# Side-chain swaps in a minibinder against the toxin RelE

The target was the bacterial addiction module toxin RelE: MRIYFYETPGGNSPIKKFIDDLPKADQARFLEVIDEIELNGLSASRIIFKPLEGKLWEIKFNSPTSGYRALYVMIEKDLMVWLHAFNKKTQKTPKQDLDLARKRLKEVLR

The starting binder was an 87-residue minibinder: SRRELDAVYVSYNILTRLVAQLGPADPKPVKGFERAQDKLEEALDKARAVRLAGGEGAEELFEKLVDDAKEAGDELTDAFNAVVASQ

Predicted structure:
Amino acid sequence: MRIYFYETPGGNSPIKKFIDDLPKADQARFLEVIDEIELNGLSASRIIFKPLEGKLWEIKFNSPTSGYRALYVMIEKDLMVWLHAFNKKTQKTPKQDLDLARKRLKEVLR
Amino acid sequence: SRRELDAVYVSYNILTRLVAQLGPADPKPVKGFERAQDKLEEALDKARAVRLAGGEGAEELFEKLVDDAKEAGDELTDAFNAVVASQ
């Protein structure tokens, strides 16, 4: 599995900025999750992969300090694009995070 | 144990992928499957929280919560079978 982060037209990575602003332990956990998925794909342990709507899926995992979600799309069998990452605040995905992922999904699928 | 929890995560992800691949299905058994997913996620979160916190009696409580997660996993399998049967 290969993971890419969504980039704005200007080449910025909002997900990279989100991760860089986290506590060090949580940054380390994000890297560990990425490595685990790249190695084991959708058979990765202690990571939940859940469909939301259409081609949009959700990754859920925990760090020592918090819970996190990443919204993604599969472009090819072995190519995953992360559209948006955020803190897990509730069981249900917040509307604003979902709307952002929907917008970026349309951009990536063009 | 830890290995038992890992197996429950893998089962969750396999069954979730299989349901997603079925396409249009009867909404009633699909909603039952979604409720079983939520129950299993809650059980996994509880077991992980106790493992991280530690403390007096945490090992015994963790083993109980692992058993609860396994039971919720069996319920998820039952809910999956109900989705398949409704096709």
């Amino acid at each position: 599995m290969r993971i890419y982060f969504y980039e704005t037209p200007g080449g910025n990575s909002p997900i990279k900025k989100f991760i860089d602003d986290l506590p060090k332990a949580d940054q380390a956990r994000f890297l560990e999750v990425i490595d685990e998925i790249e190695l084991n794909g959708l058979s990765a342990s202690r990571i939940i992969f859940k469909p939301l709507e259409g081609k949009l899926w959700e990754i859920k995992f925990n760090s020592p300090t918090s819970g996190y979600r990443a919204l993604y799309v599969m472009i090819e069998k072995d190519l995953m694009v992360w559209l948006h990452a955020f803190n897990k605040k509730t069981q249900k995905t917040p509307k604003q995070d979902l709307d952002l992922a929907r917008k970026r999904l349309k951009e990536v699928l063009r | 144990s830890r290995r038992e929890l890992d197996a429950v995560y893998v089962s969750y992800n396999i069954l979730t992928r299989l349901v997603a691949q079925l396409g249009p299905a009867d909404p009633k058994p699909v909603k039952g499957f979604e409720r079983a997913q939520d129950k299993l996620e809650e059980a996994l979160d509880k077991a992980r929280a106790v493992r991280l916190a530690g403390g007096e009696g945490a090992e015994e409580l963790f083993e109980k919560l692992v058993d609860d997660a396994k039971e919720a996993g069996d319920e998820l399998t039952d809910a999956f079978n109900a989705v398949v049967a409704s096709q």

The site centred on a RelE strand carrying I48, F49, K50 and P51, the preceding loop from L42 to I47, and nearby strand residues W57, K60 and N62. It mixed hydrophobic side chains with basic ones. Helix 1 of the binder lay along the loop and strand, while helix 2 faced RelE K50, K60 and N62. All structures and binding outcomes here were predicted by computer, not measured. Each variant was made from the incumbent, the best design up to that point, and every swap refers to a binder residue.

## 1. N13L

The helix 1 swap N13L ranked far worse than the starting design. The asparagine had hydrogen-bonded to the backbone of RelE I47 and F49 while resting against F49, and with leucine the binder could not be placed reliably. Leucine is similar in size but has no amide, so the missing hydrogen bonds were the likely cause.

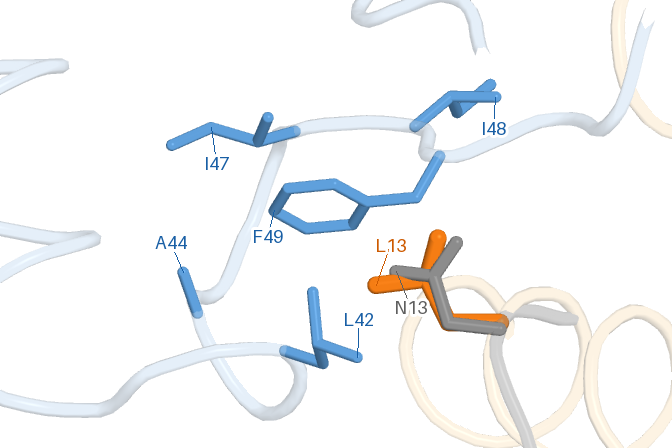
N13L laid onto the earlier design's pose, with the old side chain in gray, the new one in orange, and RelE residues including I47, I48 and F49 in blue. Only one of the repeated predictions is pictured each time, with dashes for its possible hydrogen bonds; the text goes by what most predictions agree on, which may be fewer bonds.

## 2. V10L

V10L, also in helix 1, left the ranking about where it was. Valine only grazed S43 in the RelE loop, whereas the longer leucine settled against it. Extra contact with a small polar residue apparently offered little, and V10 stayed.

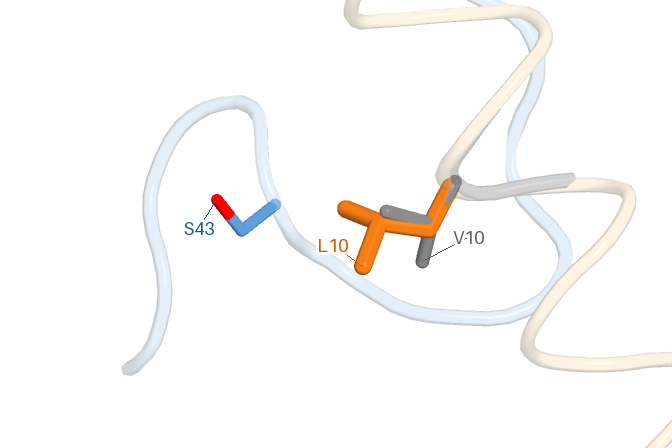
V10L beside RelE S43.

## 3. D6L

With D6L in helix 1, the design ranked far worse. The aspartate had leaned on RelE S45 and formed a salt bridge with R46, and the variant had no dependable binding mode. Leucine probably left the target's arginine without a countercharge.

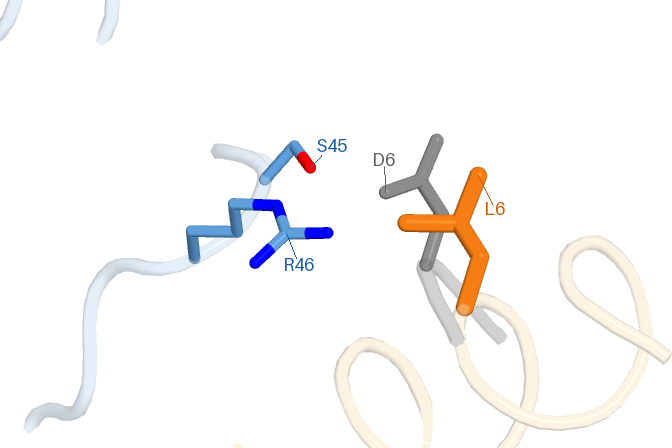
D6L with RelE S45 and R46.

## 4. T16S

The helix 1 variant T16S ranked worse. Threonine had sat against RelE P51, and with serine the binder's placement became uncertain. Serine keeps the hydroxyl but lacks the methyl group, which suggested that this small nonpolar contact mattered.

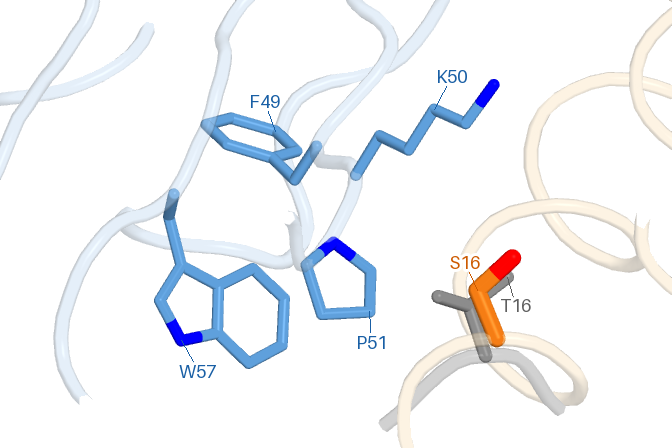
T16S near RelE F49, K50, P51 and W57.

## 5. R2A

R2A, at the start of helix 1, ranked about level with the incumbent and was not kept. The arginine had lain against RelE R46, positive charge beside positive charge, while alanine scarcely reached it. Elsewhere, binder D45 gained a hydrogen bond to RelE N62, but binder R48 came close to R46, so one repulsion may simply have replaced another.

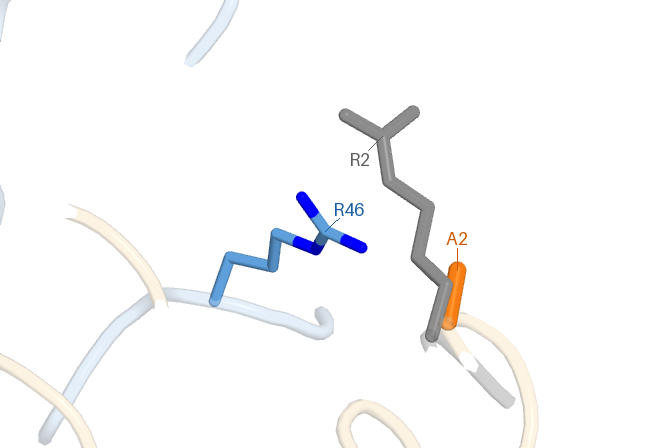
R2A next to RelE R46.

## 6. Y12Q

The Y12Q variant ranked far worse. From helix 1, the tyrosine had covered I48 on the RelE strand, and no convincing complex emerged without it. Glutamine, smaller and more polar, presumably could not supply the broad nonpolar face that suits an isoleucine.

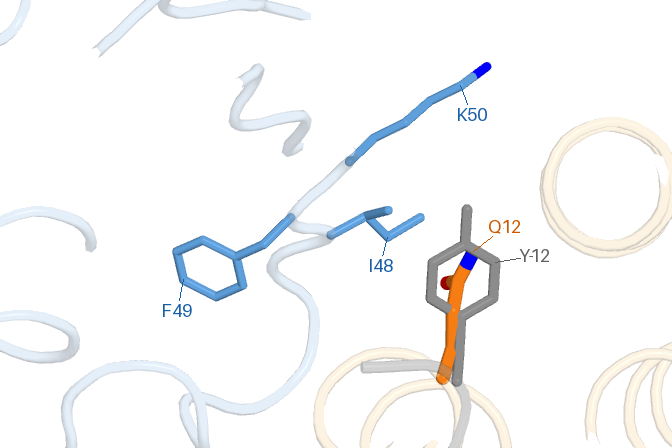
Y12Q with RelE I48, F49 and K50.

## 7. N13M

N13M produced a far worse ranking. The hydrogen bonds to the backbone of RelE I47 and F49 were no longer possible, and the binder's position was unresolved. Methionine is more flexible than leucine, so its failure pointed to missing polar groups more than to an awkward shape.

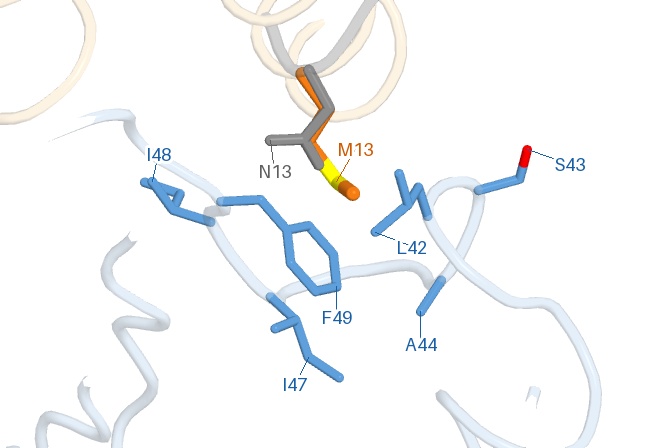
N13M laid onto the earlier design's pose, among RelE residues including L42, I47 and F49.

## 8. A20M

Further along helix 1, A20M ranked far worse. Alanine had fitted against RelE W57, whereas the methionine variant found no well-defined seat. Methionine often pairs well with tryptophan, so the likeliest explanation was a lack of room.

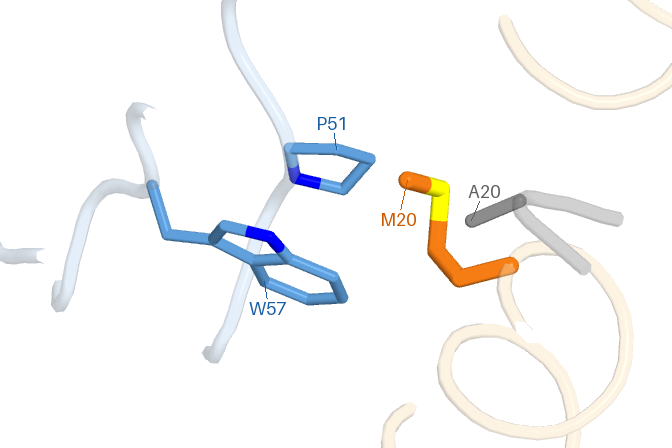
A20M beside RelE P51 and W57.

## 9. Y9W

Enlarging a helix 1 aromatic with Y9W made the design rank far worse. Tyrosine had rested on RelE R46 and I48, and tryptophan gave no trustworthy arrangement of the two chains. The larger ring may not have fitted, or the tyrosine hydroxyl may have been missed.

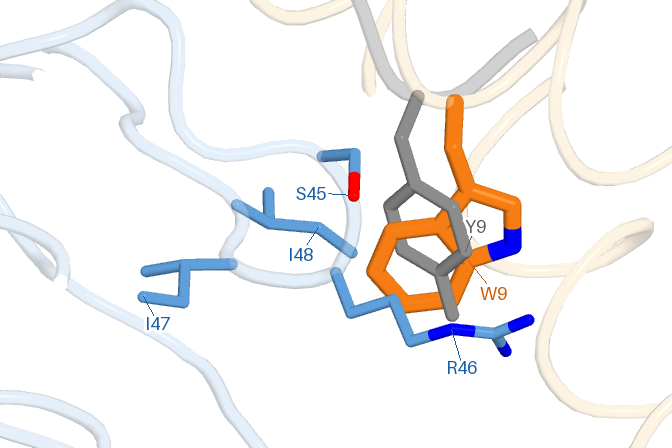
Y9W against RelE S45, R46, I47 and I48.

## 10. Y12K

Y12K ranked far worse, leaving the starting design as the incumbent. As with glutamine, the ring over RelE I48 was gone and the docking was unreliable. Positive charge near RelE K50 may have added a penalty, but loss of the ring could account for both variants.

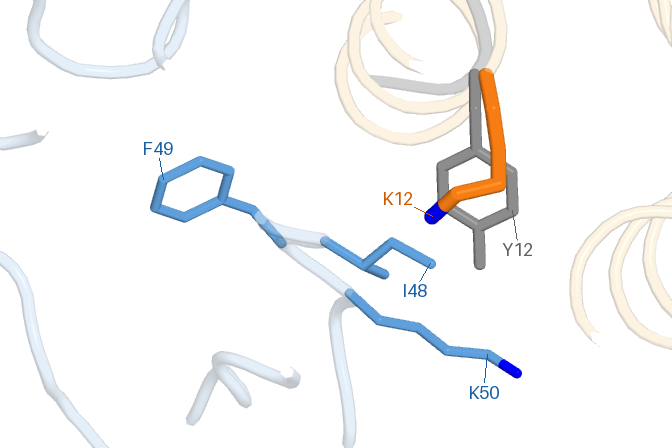
Y12K laid onto the earlier design's pose, with RelE I48, F49 and K50.

## 11. R48D

The helix 2 charge reversal R48D ranked far better and became the incumbent. The arginine had lain against RelE N62 and hydrogen-bonded to its backbone, but had also been close to the positive R29 of RelE. Aspartate made its own hydrogen bond to N62 without that repulsion, which plausibly suited this basic surface.

Other contacts appeared too. Binder R17 hydrogen-bonded to the backbone of RelE L42, binder D38 gained a backbone hydrogen bond with RelE Q91, and binder R51 came to rest on RelE R46.

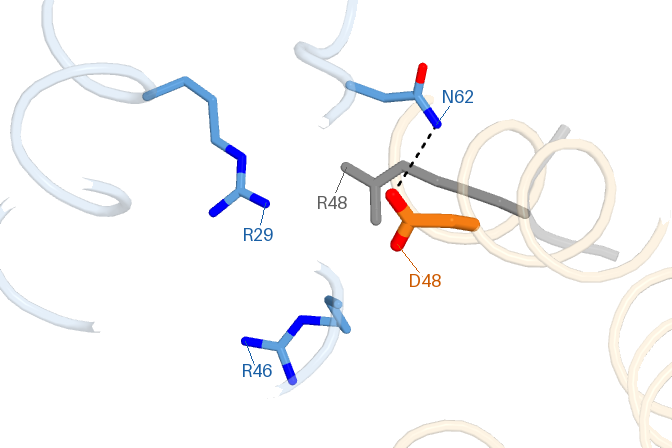
R48D with RelE R29, R46 and N62.

## 12. Y9A

Made on the R48D background, Y9A ranked far worse. In that incumbent the tyrosine spanned RelE R46, I47 and I48, and cutting it back to a methyl left no credible complex. Since a larger and a smaller residue had both fared badly, the spot seemed to need something close to tyrosine's shape.

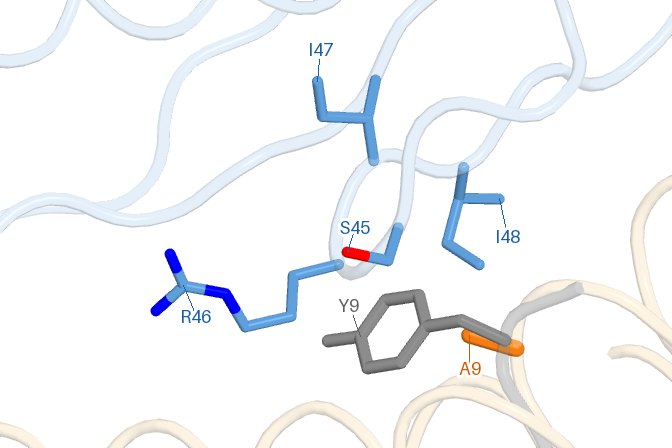
Y9A beside RelE S45, R46, I47 and I48.

## 13. R2K

R2K made no real difference to the ranking, so R2 remained. Arginine had held its charge near RelE R46, and lysine made only glancing contact there. Together with the alanine variant, this suggested that position 2 contributed little either way.

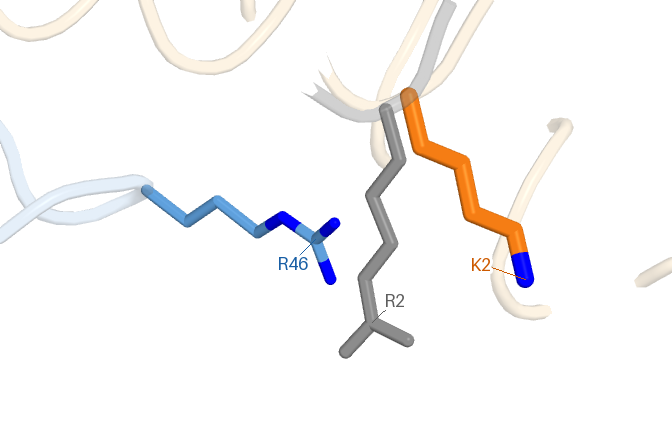
R2K near RelE R46.

## 14. R51D

With R51D in helix 2, the design ranked better, and the swap was carried forward alongside R48D. The arginine had pressed against RelE R46 despite their like charges, whereas aspartate formed a salt bridge with it.

RelE R46 also gained a salt bridge from binder D48 and a contact from binder L5, and binder D45 paired with RelE K88. Binder R17 lost its hydrogen bond to the RelE L42 backbone, but the improved charge pairing seemed to outweigh that.

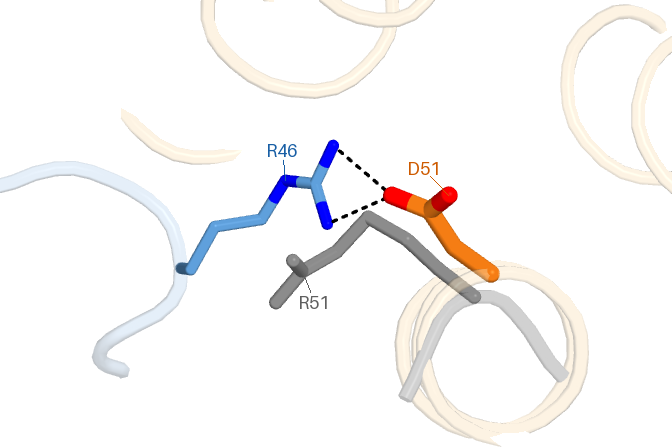
R51D facing RelE R46.

## 15. R17Y

The helix 1 swap R17Y ranked better and joined the two new aspartates in the incumbent. Both arginine and tyrosine lay against RelE L42, so the contacts did not fully explain the gain, although an uncharged ring is plausibly a better neighbour for leucine. Binder V10 closed onto RelE S43 and binder D45 hydrogen-bonded to RelE N62, while binder E41 lost contact with RelE I48.

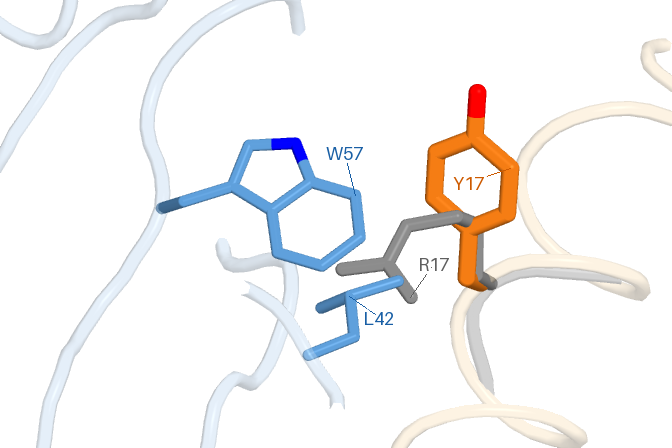
R17Y with RelE L42 and W57.

## 16. N13L

Repeated on the incumbent carrying R48D, R51D and R17Y, N13L ranked far worse and was dropped. This time the complex could be interpreted. Leucine touched RelE L42 and F49, but the hydrogen bonds to the I47 and F49 backbone were gone.

Binder V10, Y17 and A20 lost their contacts with RelE S43, L42 and W57, respectively. Binder D6 gained a hydrogen bond to RelE S45, and binder E41 settled against RelE I48 and K50, without making up the difference. The pattern suggested that the asparagine had held helix 1 in register.

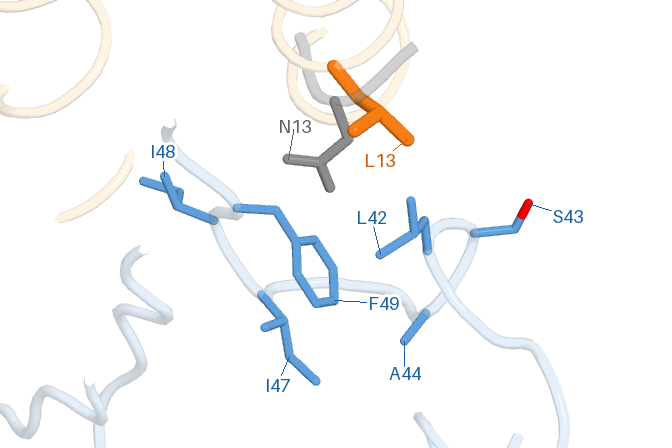
N13L among RelE residues including L42, I47 and F49.

## The final design

The best design carried R17Y, R48D and R51D, and ranked far better than the start, with a confidently predicted interface.

Its sequence was: SRRELDAVYVSYNILTYLVAQLGPADPKPVKGFERAQDKLEEALDKADAVDLAGGEGAEELFEKLVDDAKEAGDELTDAFNAVVASQ

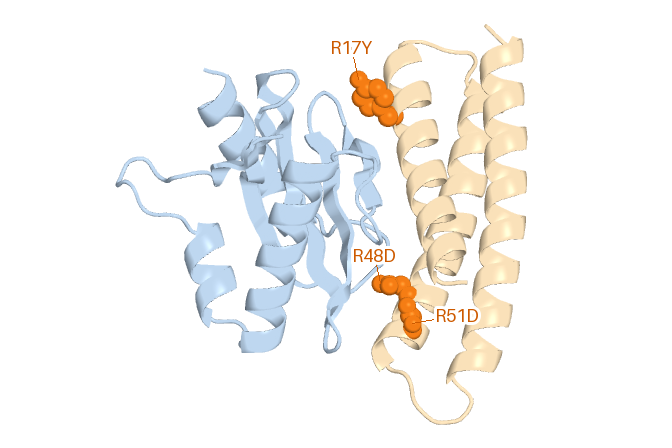
The whole final complex, with RelE in pale blue, the binder in pale orange, and the side chains that differ from the start as orange spheres.

## What RelE wants from a binder

On helix 1, the predictions favored a close fit around two polar anchors: N13, bonded to the backbone of RelE I47 and F49, and the acidic D6, paired with RelE R46. They favored tyrosines at binder positions 9, 12 and 17, covering RelE R46 to I48 and L42, with threonine at 16 against RelE P51 and a small alanine at 20 against RelE W57. Binder positions 2 and 10 tolerated the swaps tried.

On helix 2, the predictions favored acidic side chains, particularly aspartates at 48 and 51 facing RelE R46. Binder D38, E41 and D45 formed modelled salt bridges with the target's lysines K50, K60 and K88, though none of these acids was varied. For better predicted binding, the things to avoid were arginine at binder positions 48 and 51, hydrophobic replacements at 6 and 13, extra bulk at 9 and 20, and loss of the rings at 9 and 12.